User: What surface does this 63-residue minibinder cover on its target, an S-protein homolog from Solanoideae?

Target, possibly one domain of the protein: MTNASFWNPAITETFISAISQSTPLLDVHCQSRDDDLGVRTLKPGDKFDFSFHRNFLGTTHFYCNFTWGANTTTFDVYYKHESPCKYTGVIATDLYCTWLIEDYAIYLARTHTPSPQDFVFAYTWV

Starting binder: MNEFYLAARWARRQGRPLLVVVSDDEADLPAATRRYGEEYEYLVTGKQLDGRFVFLFARRKDA

Predicted complex (target, then binder):
């Protein structure tokens, strides 16, 4: 793959805390091979986001750790197989992964302005 | 579809503690039900994006 990715849209990852208690707070720590975004502490209702473009090799990979007191889970929030942010081949259209983090599970919506019915079950706490 | 979310919210609104069992094999549900079913009511199975299954239970009101 040697051609420029002229139509390589942005991917935006958004994390919304819906933890029902204000103590302890939710920590989100996202990183890739080349970038460590640091720990972001979220109060109920807060959100954190970041944006990036897919690299030419299709090897872009972000994973995040989520910690809420003794609860923890780690999973991929972007990988080259287009799940979870689904890349549909419309390269001029930006992509969105919006993660809702609740007391018992984490849900995903593939839009920047999700309604409640857009969220699907993605992961649970370990 | 939000079946997992709705079941979890419903049980929480009733003050019922949730039990979450993660498994690589959906066929483990009968064994989980035998192990936990006297104290916990099975609500729903979810599938994580990584392919693992999650069996959601809620503590029975009389337990």
């Amino acid at each position: 793959m040697t051609n420029a990715s002229f139509w390589n849209p942005a991917i935006t990852e958004t994390f919304i805390s819906a933890i029902s208690q204000s103590t302890p707070l939710l920590d989100v720590h996202c990183q890739s091979r080349d970038d460590d975004l640091g720990v972001r502490t979220l109060k109920p209702g807060d959100k954190f986001d970041f944006s990036f473009h897919r690299n030419f090799l299709g090897t872009t990979h972000f994973y995040c750790n989520f910690t809420w007191g003794a609860n923890t889970t780690t999973f991929d929030v972007y990988y080259k197989h287009e799940s979870p942010c689904k890349y549909t081949g419309v390269i001029a259209t930006d992509l969105y992964c919006t993660w809702l983090i609740e007391d018992y599970a984490i849900y995903l919506a593939r839009t920047h302005t999700p309604s409640p019915q857009d969220f699907v079950f993605a992961y649970t706490w370990v | 579809m939000n079946e997992f979310y709705l079941a979890a919210r419903w049980a929480r609104r009733q003050g019922r503690p949730l039990l979450v069992v993660v498994s690589d094999d959906e066929a483990d549900l009968p064994a989980a039900t035998r192990r936990y079913g006297e104290e916990y009511e099975y609500l729903v199975t979810g599938k994580q994006l990584d392919g693992r299954f999650v069996f959601l239970f809620a503590r029975r009101k009389d337990a």

Advisor: It covers a largely aromatic patch of strands and loops, including target Trp99, Tyr104, Tyr107 and Phe121 through Thr124. The binder meets it with its first helix, three strands and a loop. All structures and outcomes here are computed predictions, so real binding may differ.

User: The first trial is V20L. In the binder's first strand, Val20 touches target Thr124. What happens?

Advisor: It scores above the start and becomes the current lead. Leu20 meets target Tyr104 instead, probably through its longer reach, and binder Tyr5 gains target Leu100 and Pro116.

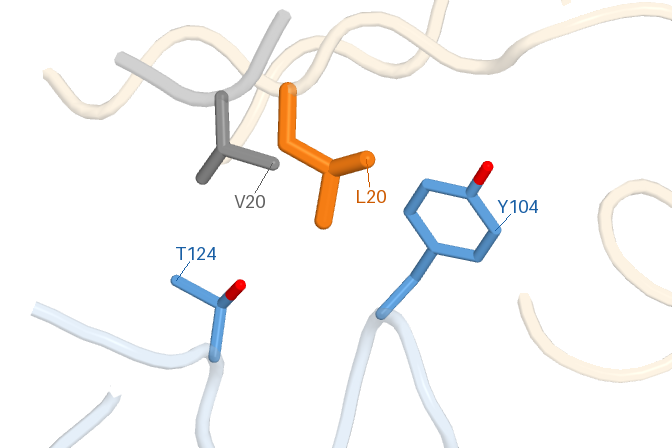
V20L beside target Tyr104 and Thr124, with the old side chain gray, the new one orange and target residues blue. Here and below, any dashes link polar atoms that lie close in one sampled model; the text goes by what most predictions agree on, which may be fewer bonds.

User: With Leu20 carried forward, what about V54M? Val54, in the binder's third strand, rests against target Phe121.

Advisor: It ranks far lower than the current lead. The model cannot place the binder reliably, suggesting that methionine is too long for this spot.

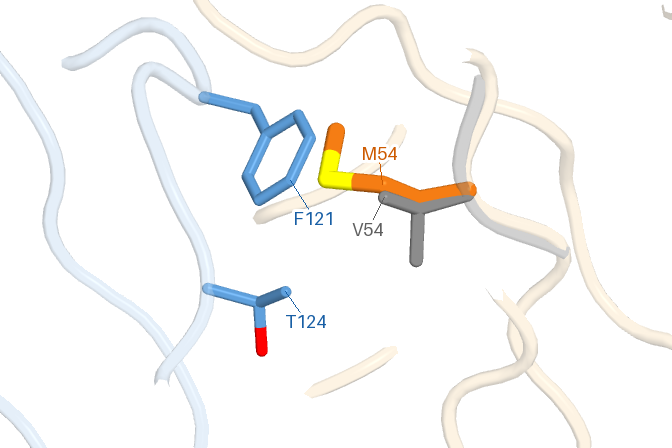
V54M overlaid on the earlier design's pose, with target Phe121 and Thr124.

User: And L49I? Binder loop residue Leu49 touches target Trp99, Ala122 and Tyr123, with a backbone-to-backbone hydrogen bond to Ala122.

Advisor: This is a much poorer predicted binder, with no dependable docking. Isoleucine is similarly hydrophobic, but branching next to the backbone may spoil the fit.

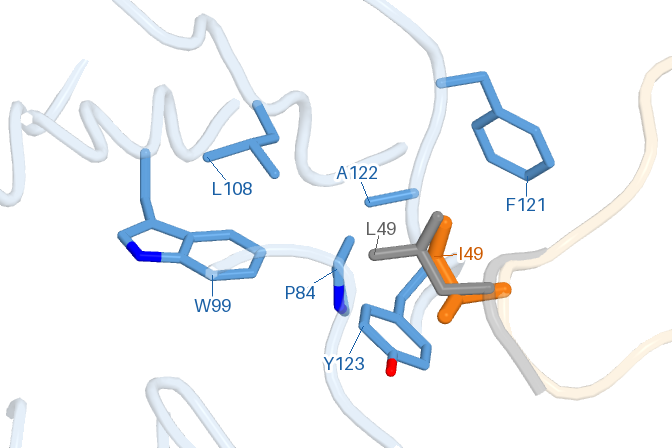
L49I among target residues including Trp99, Ala122 and Tyr123.

User: How does V54L fare, at the binder valine contacting target Phe121?

Advisor: It scores far below the current lead, and its placement is uncertain. As with methionine, the likely problem is extra bulk.

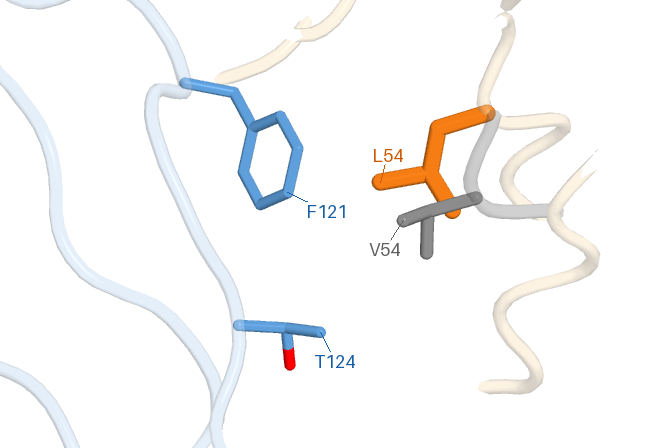
V54L with target Phe121 and Thr124.

User: F4R changes Phe4, in the binder's first helix, which also lies against target Phe121. What follows?

Advisor: By the model, it is far less likely to bind. No clear arrangement emerges, perhaps because a flexible, charged side chain cannot replace contact between aromatic rings.

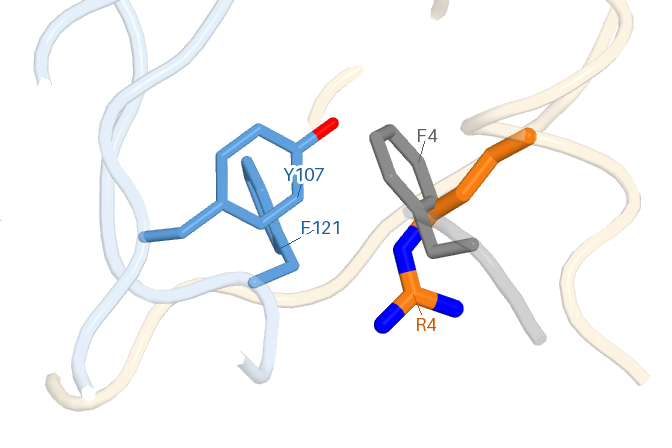
F4R with target Tyr107 and Phe121.

User: Next on that helix, binder Tyr5 touches target Leu100, Tyr107 and Pro116. What does Y5F do?

Advisor: It ranks about level, so the current lead keeps tyrosine. Phe5 retains only target Tyr107, suggesting that the hydroxyl and the other contacts add little here.

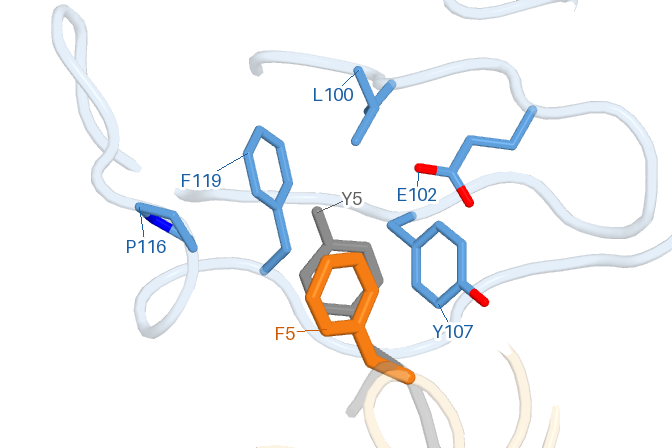
Y5F among target residues including Leu100, Tyr107 and Pro116.

User: What about D50G, where the binder's loop aspartate leans on target Tyr123?

Advisor: It underperforms heavily in silico, leaving the complex ill-defined. Glycine removes the side chain and may also loosen the loop carrying binder Leu49.

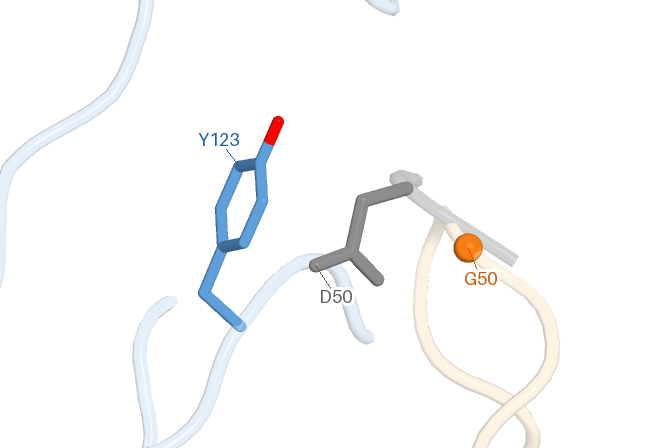
D50G beside target Tyr123.

User: And A8S? Ala8, in the binder's first helix, only grazes target Tyr107.

Advisor: The ranking is essentially unchanged, and the edit is not kept. Serine grazes the same ring, so either small residue seems acceptable.

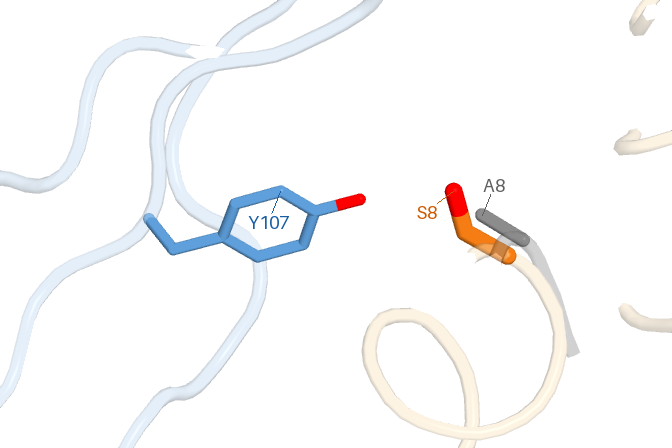
A8S beside target Tyr107.

User: Lys47, in the binder's second strand, just brushes target Phe121. How does K47T compare?

Advisor: It scores on a par with the current lead, which stays. Threonine is equally peripheral, and binder Tyr5 loses target Leu100 and Pro116 at no apparent cost.

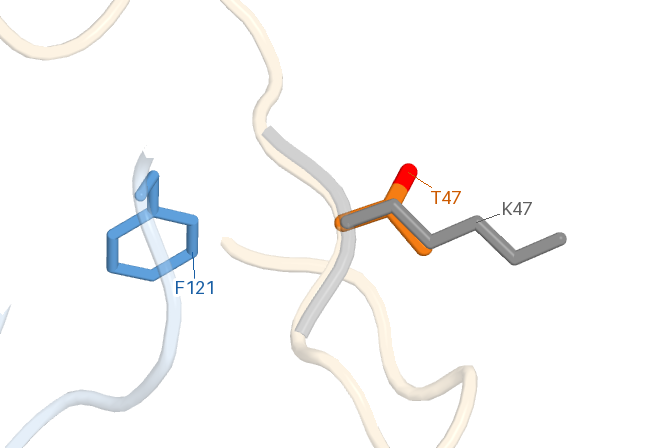
K47T beside target Phe121.

User: What does V54A do to binder Val54's contact with target Phe121?

Advisor: The variant ranks lower. Alanine still touches that ring, while contacts shift along the binder's first helix. It probably underfills a space that leucine and methionine overfill.

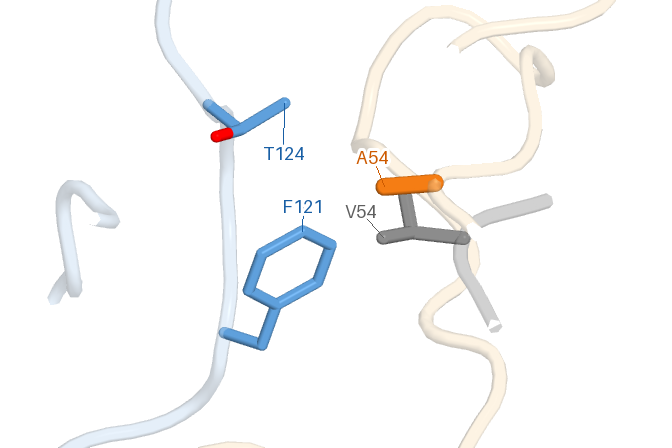
V54A with target Phe121 and Thr124.

User: And L20Q, at the binder leucine resting on target Tyr104?

Advisor: It is a poorer predicted binder. Gln20 hydrogen-bonds to that tyrosine's backbone, which apparently does not repay the loss of nonpolar contact.

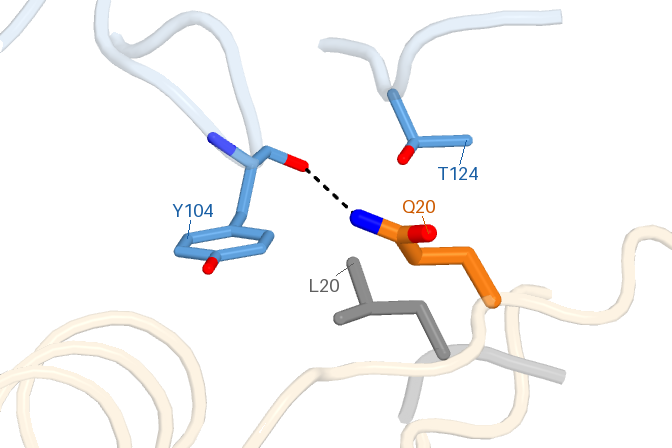
L20Q with target Tyr104 and Thr124.

User: L49Q replaces the binder leucine touching target Trp99, Ala122 and Tyr123. What is the result?

Advisor: It scores below the current lead. Gln49 keeps the backbone hydrogen bond and target Tyr123, and reaches target Pro84, but loses Trp99. A polar amide probably suits this hydrophobic niche less well.

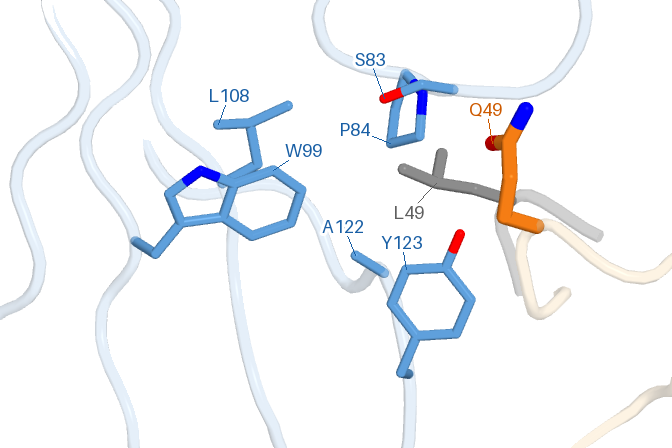
L49Q among target residues including Pro84, Trp99 and Tyr123.

User: Gln48, in the binder's second strand, lies along target Phe121, Ala122 and Tyr123 and hydrogen-bonds to the Thr124 backbone. What about Q48E?

Advisor: It underperforms in silico. Glu48 keeps a hydrogen bond there, but binder Arg12 loses its salt bridge to target Asp103, and binder Leu49 loses target Trp99. Partly burying a negative charge may unsettle the interface.

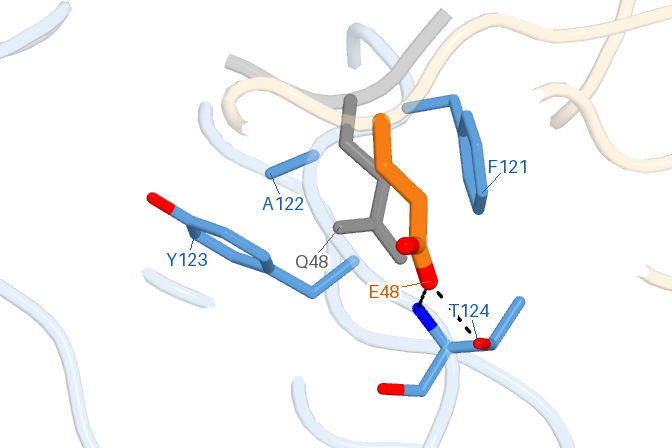
Q48E along target Phe121 through Thr124.

User: Leu6, in the binder's first helix, has no consistent target contact. What does L6F give?

Advisor: A better predicted binder, which becomes the current lead. Phe6 meets target Pro116 and Gln117, plausibly because aromatic rings sit well against proline. Binder Asn2 also gains a hydrogen bond to the target Gln117 backbone, and binder Arg9 a salt bridge to target Glu102.

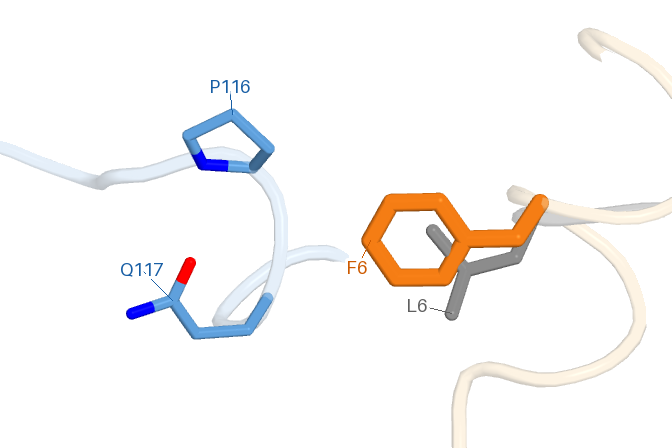
L6F with target Pro116 and Gln117.

User: On top of V20L/L6F, what about M1Q? Met1, at the binder's tip, lightly touches target Val120.

Advisor: It ranks higher and is carried forward. Gln1 only skims target Val120 and Phe121, so the contacts do not explain the gain.

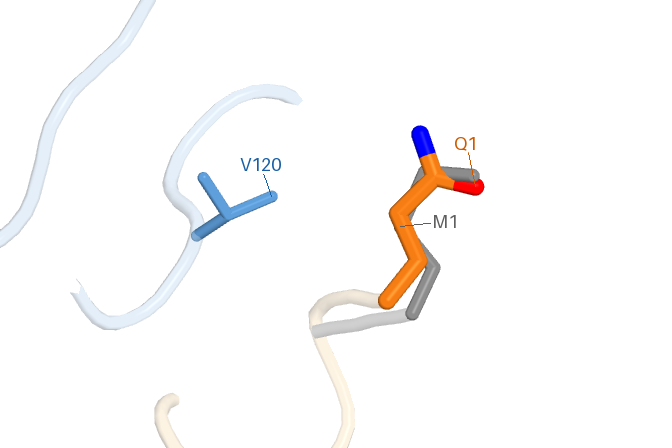
M1Q beside target Val120.

User: How about Q48V, at the binder glutamine spanning target Phe121 through Thr124?

Advisor: The model makes it much less likely to bind and finds no trustworthy placement. Valine is probably too short, and its side chain cannot form a hydrogen bond.

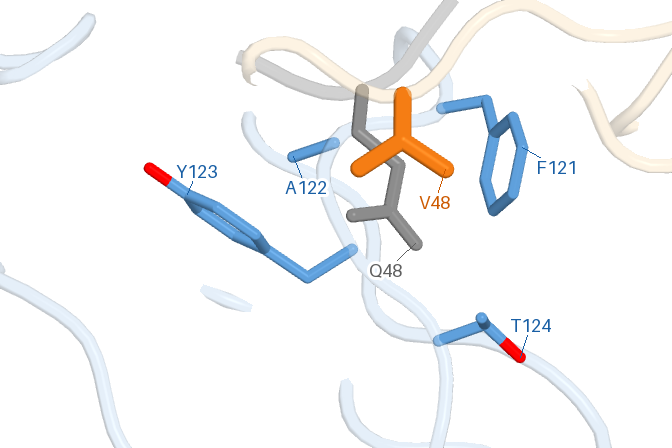
Q48V along target Phe121 through Thr124.

User: Binder Phe4 now contacts target Tyr107 and Phe121. What happens with F4S?

Advisor: It scores far below the current lead. Serine hardly reaches either ring, which, together with the arginine result, suggests a need for a large nonpolar side chain.

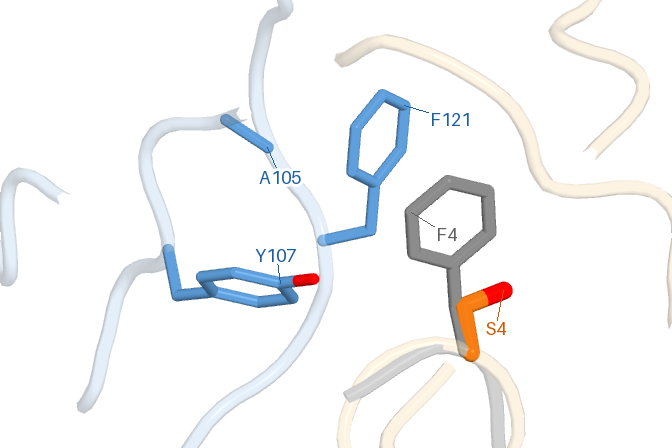
F4S with target Ala105, Tyr107 and Phe121.

User: And Q48E on the current lead, where binder Gln48 still touches target Phe121 through Tyr123 and bonds to the Thr124 backbone?

Advisor: It ranks far lower. Glu48 keeps those contacts, and binder Asp50 adds a hydrogen bond to target Tyr123, so contacts alone do not explain the drop. The cost of shielding a charge from water could account for both glutamate results.

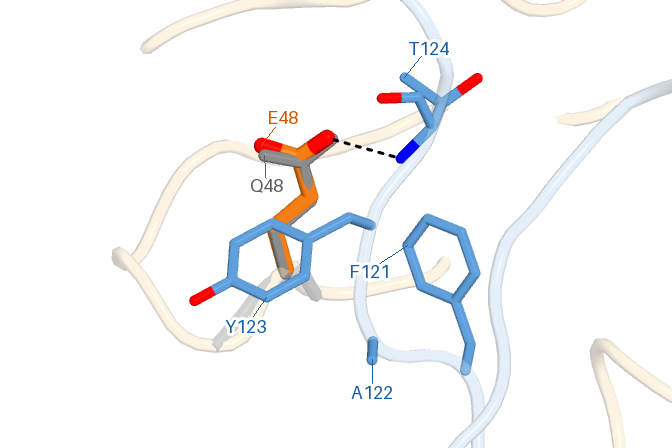
Q48E with target Phe121, Ala122, Tyr123 and Thr124.

User: Which design ranks highest overall?

Advisor: M1Q/L6F/V20L, which far outperforms the start in silico and has a confidently predicted interface.

Its sequence: QNEFYFAARWARRQGRPLLLVVSDDEADLPAATRRYGEEYEYLVTGKQLDGRFVFLFARRKDA

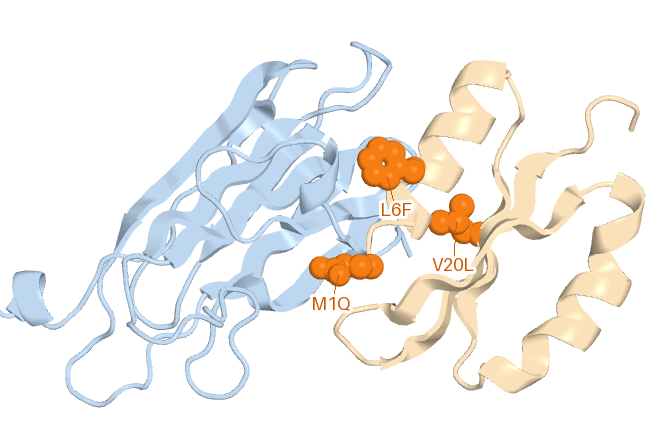
The final complex, with the target pale blue, the binder pale orange and the M1Q/L6F/V20L side chains as orange spheres.

User: What does this target want from a binder?

Advisor: The predictions favor a close fit around target Phe121 through Thr124. On the binder, that means aromatic Phe4 and compact Val54 against target Phe121, neutral Gln48 bonding to the target backbone, hydrophobic Leu49 beside target Trp99, and Asp50 rather than glycine against target Tyr123.

Around that core, they favor binder Leu20 on target Tyr104, binder Phe6 on target Pro116 and Gln117, and, for unclear reasons, binder Gln1. Binder Arg12 pairs with target Glu102 and Asp103, though no edit tests it. Binder positions 5, 8 and 47 tolerate the edits tried.

The predictions disfavor arginine or serine at binder position 4, resizing Val54, shortening Gln48 or making it acidic, isoleucine at 49, and glutamine in place of Leu20 or Leu49.